# A minibinder meets a family 43 glycosylhydrolase

Our target is a bacterial family 43 glycosylhydrolase, or possibly one domain of it.

Target sequence: VAILDDEGHPLQAGDEDRRYFEGPWVHKHNGLYYLSYSTGTTHRIVYATSDNPLGPYVYRGQILKPVVGWTTHHSIVRFKDKWYLFYHDSTLSGGADNKRCVKYAELVYEDDGSIRTIDPYVREA

Starting minibinder, 73 residues: GRRLEVRLPNASEEEARSAARAAERFAEDNGEPIRVRVEDDGDDGATVIVDFPDDDDDEFYEAIRRQFRILQQ

Backbone model:
Amino acid sequence: VAILDDEGHPLQAGDEDRRYFEGPWVHKHNGLYYLSYSTGTTHRIVYATSDNPLGPYVYRGQILKPVVGWTTHHSIVRFKDKWYLFYHDSTLSGGADNKRCVKYAELVYEDDGSIRTIDPYVREA
Amino acid sequence: GRRLEVRLPNASEEEARSAARAAERFAEDNGEPIRVRVEDDGDDGATVIVDFPDDDDDEFYEAIRRQFRILQQ
Repeated sequence: VAILDDEGHPLQAGDEDRRYFEGPWVHKHNGLYYLSYSTGTTHRIVYATSDNPLGPYVYRGQILKPVVGWTTHHSIVRFKDKWYLFYHDSTLSGGADNKRCVKYAELVYEDDGSIRTIDPYVREA
Repeated sequence: GRRLEVRLPNASEEEARSAARAAERFAEDNGEPIRVRVEDDGDDGATVIVDFPDDDDDEFYEAIRRQFRILQQ
């Protein structure tokens, strides 16, 4: 699936901050379809939107700022009219390769349908 | 009550325990009781067992179940 920039051009493979790497997820909120995915090498989760579930999808922004280590997969779950992102980060420790640490955060949608960016290392009060 | 069992063949016990803690925190933040256990399956990864002591509706059960998908991959 091609993801477009805001001028209608496909994102290039070298655009590591925005291009699709892995871990796709689709959800629908207020009539708009959201495709979220991992950027892999830049360690963030980002999203694109479309009026059509089959696309075309246009890149909109970041859901999760870069984590320490990798974040390859996520899930987005709805409960009691709120939406939540479940994700993981990792810290390599001397060759250990099974240190995925699962975390979650609430997704906040702005009036224009954009998702407020989450900083994984800033706690809310 | 209801029970969810999730096999995580590609997760270590430590990774599975982190998912259990996240599920417990989510449940606590939403006022829904659960009990979570992790079994070390040795070479076969880990199993997470979630007990729902109340007869919760399907929405909460599914919200918990979907959280573990990130470690099933």

The site is a stretch of target strands presenting V77, F79, Y84, F86, V102 and Y104, bordered by loops carrying the positively charged K80, K99 and R100. The binder lays two helices across it. Nothing here is measured: structures and binding effects alike are computational predictions.

## The two helices and the strand surface

In round one, predicted binding, given A19H/N30S/F60L, drops sharply. Originally, binder A19 touches target V102, while binder N30 and F60 rest against target F79, with N30 also hydrogen-bonding to target Y84. The variant cannot be placed reliably, so crowding by the larger histidine is only a guess.

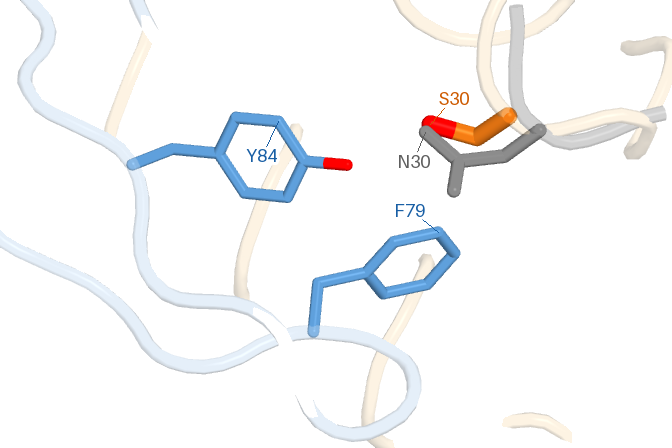
N30S beside target F79 and Y84, with the old side chain gray, the new one orange and target residues blue. Only one of the repeated predictions is pictured each time, with dashes for its possible hydrogen bonds; some don't hold up in repeat predictions, and the text doesn't count them.

Here's the takeaway for R7H/S18N/D29E/R69Q: predicted binding holds steady. Binder S18 hydrogen-bonds to the backbone of target R100 and V102; asparagine keeps the V102 bond and reaches target L92, perhaps an even trade. Binder E29 preserves the bond to target Y104, and positions 7 and 69 make no lasting contact. We keep the starting design.

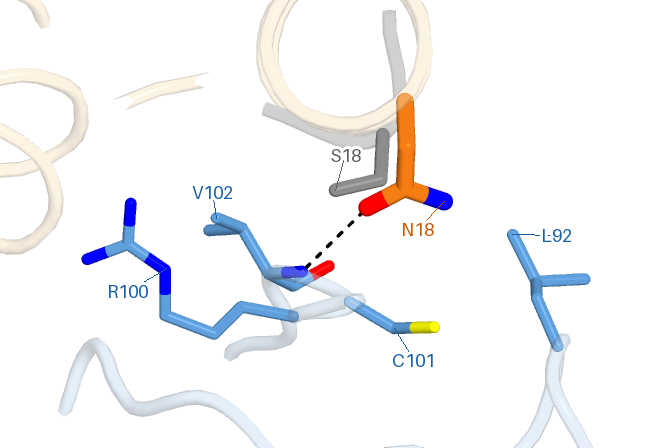
S18N with target L92, R100, C101 and V102.

Our calculations indicate that E32Y/F60M/I70V strongly disfavors complex formation. Beforehand, binder E32 pairs with target K80, F60 touches target F79, and I70 nestles against target H73, H74, S75, Y87 and V102. Without a dependable model of the new complex, we cannot assign blame.

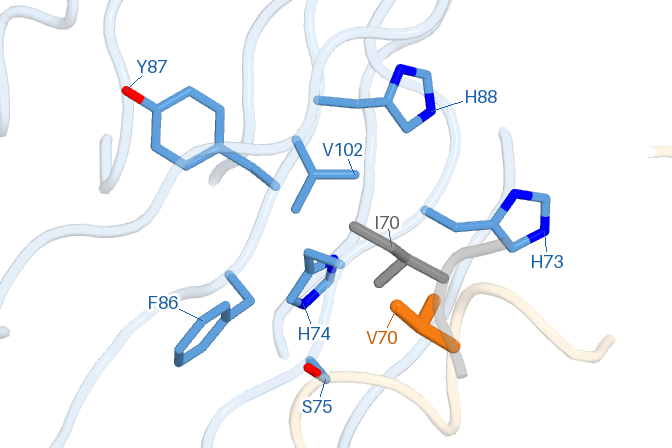
I70V, laid onto the earlier design's pose, near target H73, H74, Y87 and V102.

Given E15N/F26I/Q67T, modelled binding falls steeply. These replacements remove the binder's E15 charge, which pairs with target R100, and its F26 ring, which sits among target F79, Y84, F86 and Y104. They also shorten binder Q67, beside target F86. Any of these might matter, but no trustworthy arrangement emerges to tell us.

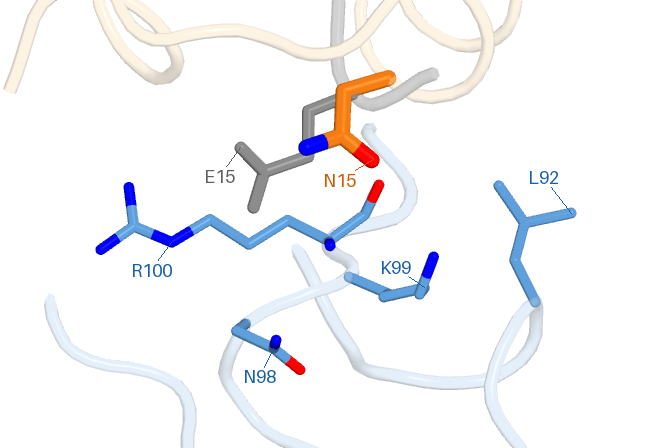
E15N with target L92, N98, K99 and R100.

The takeaway for A63V: predicted binding improves. This second-helix position touches target F79 before and after, and binder I70 slips off target S75. Valine's extra methyl groups plausibly fill space beside the aromatic ring more snugly. This becomes the running best.

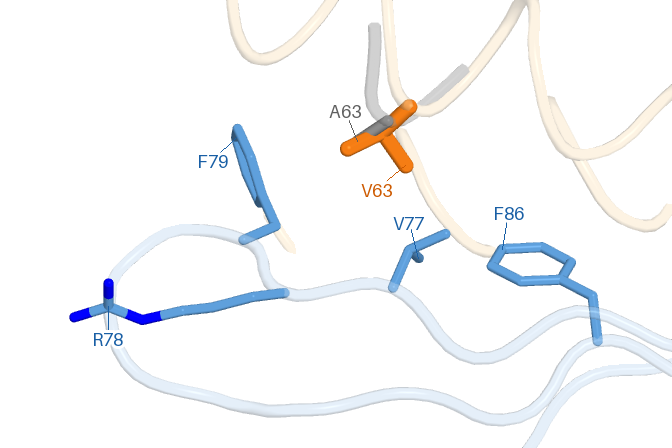
A63V with target V77, R78, F79 and F86.

Our calculations indicate that L71E strongly disfavors the complex. Binder L71 lies against target R100 and V102; glutamate keeps only V102. Target R100 also loses its salt bridge to binder E15 and its hydrogen bonds to binder N10 and S18. An acid near arginine sounds attractive, but leucine's nonpolar surface probably supports this whole network. L71 stays.

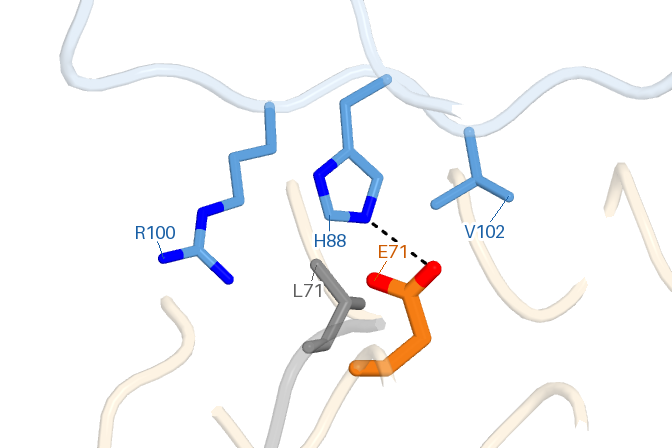
L71E with target H88, R100 and V102.

Predicted binding, given N30H/R66A/Q67A, rises. In the running best, binder N30 touches only target F79; histidine adds packing and a hydrogen bond with target Y84. Binder R66 merely grazes target V77, whereas A66 settles against it and makes a backbone hydrogen bond to target S75. A67 still meets target F86, now joined by binder V63. Smaller side chains may let the helix sit closer, though no replacement is tested alone. We carry all three forward.

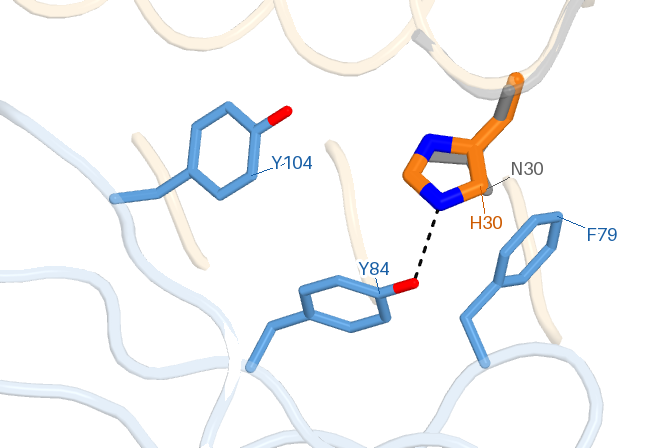
N30H with target F79, Y84 and Y104.

## Around target V102 and the R100 loop

Here's the takeaway for E14V/A22G/A67L: computed binding deteriorates. Valine gives up binder E14's salt bridge to target K99 and its contact with target L92. Glycine scarcely reaches target V102, which the new leucine touches alongside target F86. Binder S18 also loses its hydrogen bonds to the target backbone, suggesting a less well seated first helix. The running best stands.

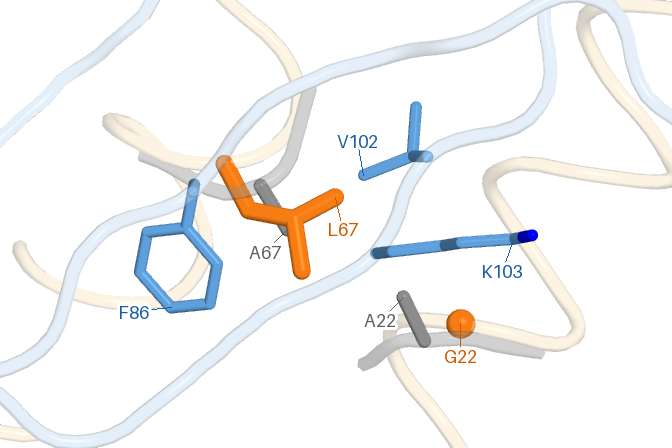
A67L and A22G with target F86, V102 and K103.

By our calculations, S18V/R21I/V63M/I70N heavily disfavors complex formation. Valine lacks the hydroxyl of binder S18, and the bonds to target R100 and V102 vanish. Binder position 21 loses a faint touch on target L92, and M63 loses target F86. Binder N70 gains target W25 and a bond to the H74 backbone, but leaves Y87, H88 and V102. Polar and nonpolar groups seem misplaced at both 18 and 70.

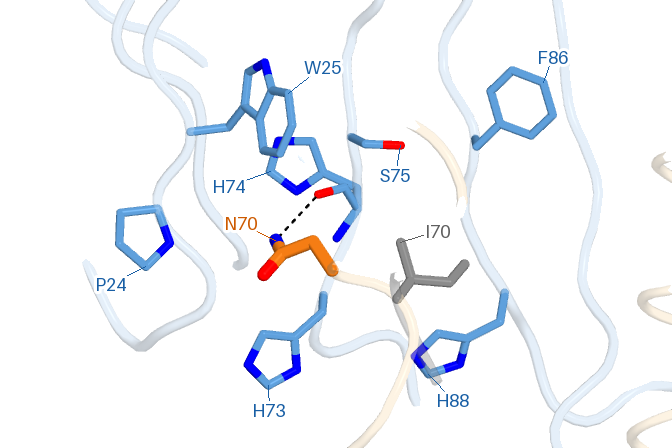
I70N with target W25, H73, H74 and H88.

Given E15Q alone, predicted binding drops. Glutamine is nearly the same size as glutamate but neutral, and it only brushes target D97 and R100, with neither salt bridge nor hydrogen bond. Binder N10 and L71 lose their contacts too. The likely lesson is that the charge anchors the binder to this loop, and E15 stays.

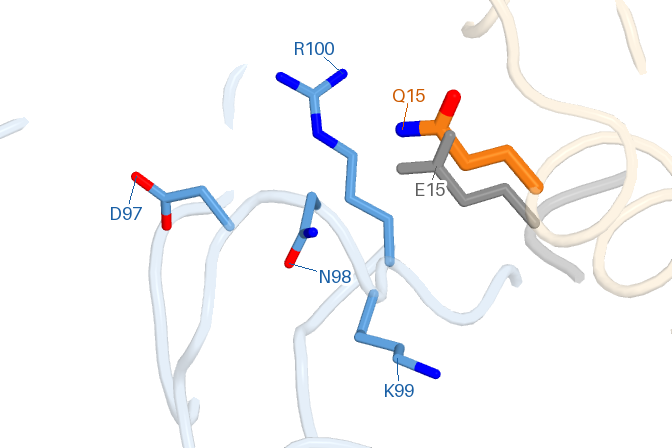
E15Q with target D97, N98, K99 and R100.

## The rim of the interface

The takeaway for A11P/R25A/E59I/L71F: predicted binding deteriorates badly. Isoleucine keeps target F79 but forfeits binder E59's salt bridge to target R78 and its bond to the K80 backbone. Binder F71 loses target R100, as do N10 and S18, echoing L71E. Binder P11 has no stable contact, and A25 trades packing against target Y104 for a backbone bond. Damage at both charged edges could explain the result.

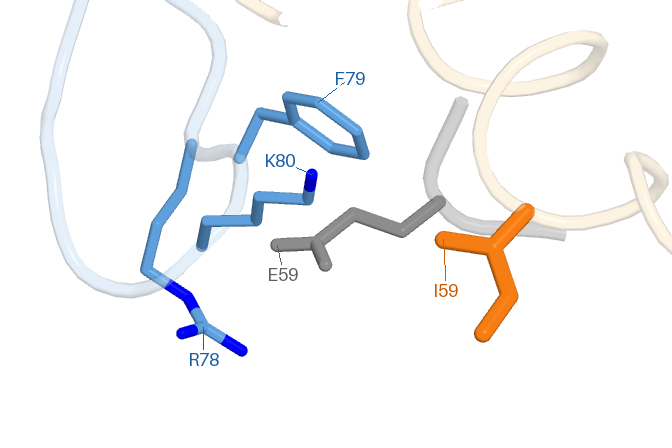
E59I with target R78, F79 and K80.

Our calculations indicate that N10D is about neutral toward complex formation. This binder loop residue bonds to target R100 through the backbone either way, which may be why the side chain matters little. We keep N10.

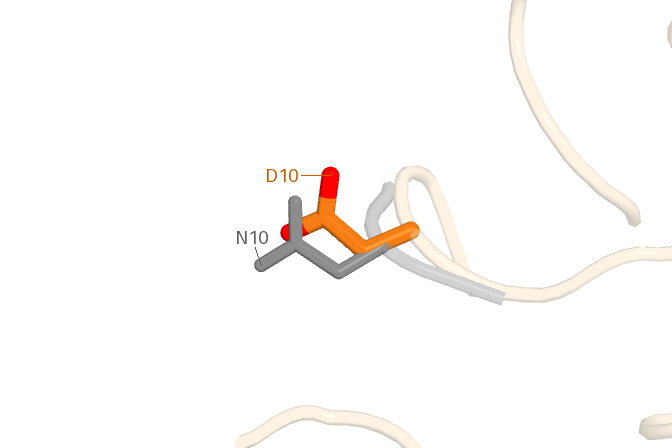
N10D, with no target residue close enough to be drawn.

Modelled binding, given R25E, stays level. Binder R25 leans on target Y104 but sits near the like charge of target R123. Glutamate removes that repulsion along with most of the packing, so the effects may cancel. The running best keeps R25.

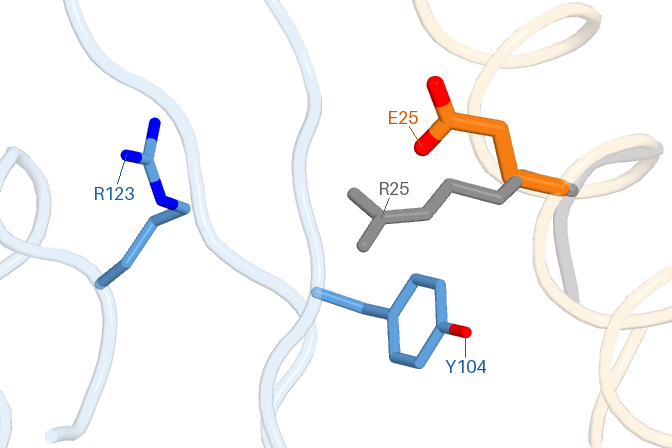
R25E with target Y104 and R123.

Here's the takeaway for E32Y/P33R/R69L/I70V: predicted binding improves. Tyrosine exchanges binder E32's salt bridge to target K80 for packing against target F79, while binder D57 and E59 take up pairing with K80. Binder position 33 stays off the target. L69 offers target W25 a nonpolar partner in place of arginine, and V70 trades target H73 and V102 for F86, keeping H74, Y87 and H88.

All four go forward, with the credit unresolved. Notice that E32Y and I70V also appear in round three, so that loss presumably reflects F60M or the different background.

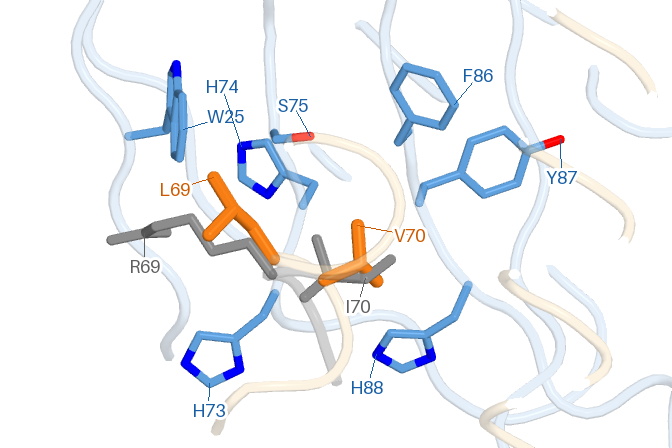
I70V and R69L with target W25, H74, F86, Y87 and H88.

## The charged loops and the first helix

Our calculations indicate that E15I/A22F/D57K strongly disfavors the complex. Binder I15 still touches target K99 and R100 but cannot form a salt bridge, and K57 abandons target K80. The bulky F22 reaches target F86 and Y104 as well as V102, yet binder N10 and S18 lose their bonds to target R100. Extra packing apparently cannot repay those polar losses.

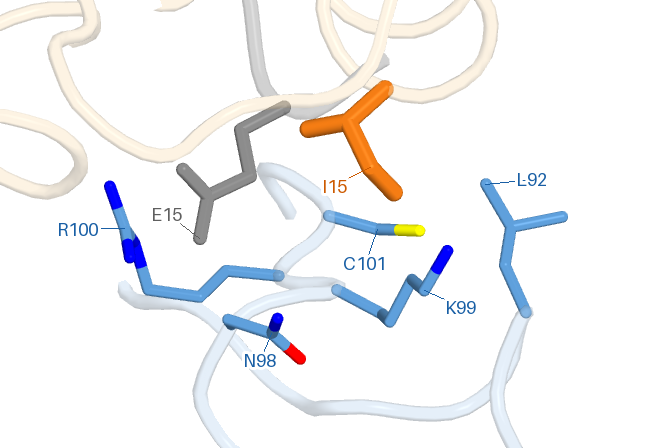
E15I with target L92, K99, R100 and C101.

Given A11Q/E15Y/E59K, expected binding plunges. Binder position 11 still only skims target R100. Y15 lies against target R100 and V102 without glutamate's polar bonds. K59 brings positive charge toward target R78 and K80, and the salt bridges there disappear, including binder D57's. Again, both edges appear to prefer acids.

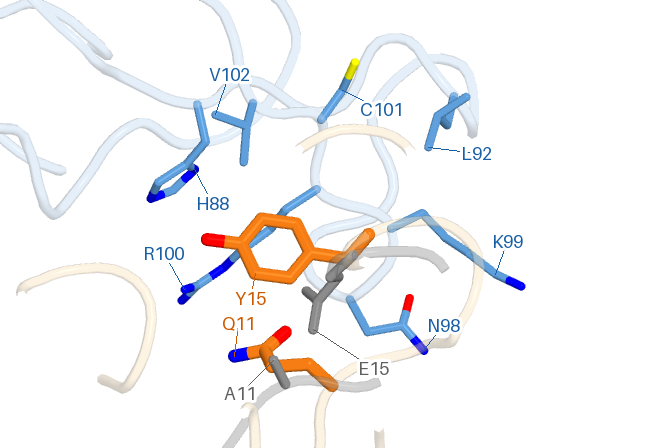
E15Y and A11Q with target K99, R100 and V102.

The takeaway for S18I/A19M/A67M: computed binding deteriorates severely. In the running best, binder S18 bonds to the target backbone, A19 touches target V102, and A67 touches target F86. Enlarging all three may prop the helices off the surface, but the variant has no reliable placement to confirm that. The running best is unchanged.

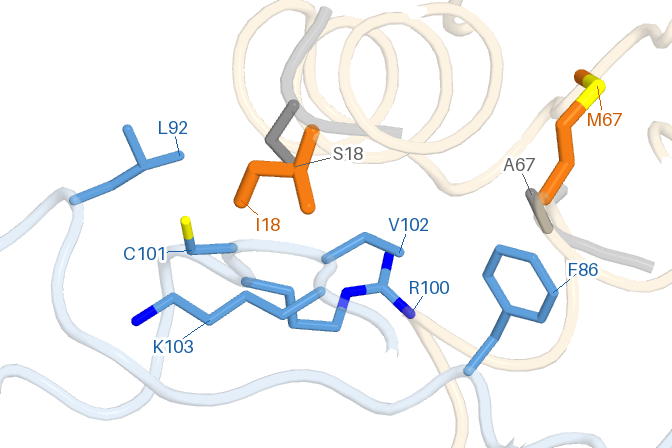
S18I and A67M, laid onto the earlier design's pose, near target F86, R100, C101 and V102.

## The whole interface

The overall best comes from round fourteen and carries N30H/E32Y/P33R/A63V/R66A/Q67A/R69L/I70V. It is predicted to bind far better than the start, with a confidently modelled interface.

Final sequence: GRRLEVRLPNASEEEARSAARAAERFAEDHGYRIRVRVEDDGDDGATVIVDFPDDDDDEFYEVIRAAFLVLQQ

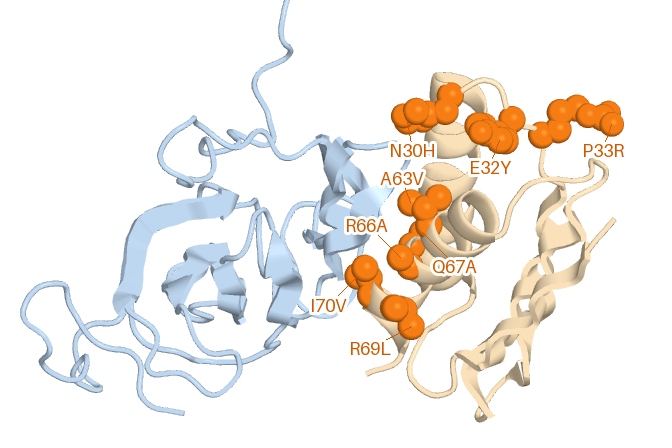
The final complex, with the target pale blue, the binder pale orange and side chains that differ from the start as orange spheres.

So what does this target want? The predictions favor a fitted nonpolar center, with binder F26, F60 and V63 over target F79 and its neighbors. Only A63V earns individual credit. Rings at binder 30 and 32, alanines at 66 and 67, and aliphatic residues at 69 and 70 are favored as parts of combinations.

At the edges, they favor acids: binder E15 for target R100 most clearly, and probably E14, D57 and E59 for target K99, K80 and R78. Binder L71 and a small hydrogen-bonding residue at 18 appear to support the R100 contacts.

They argue against neutralizing binder E15 or putting an acid at 71 and, less directly, against removing the acid at 59 or adding bulk at 19 and 22.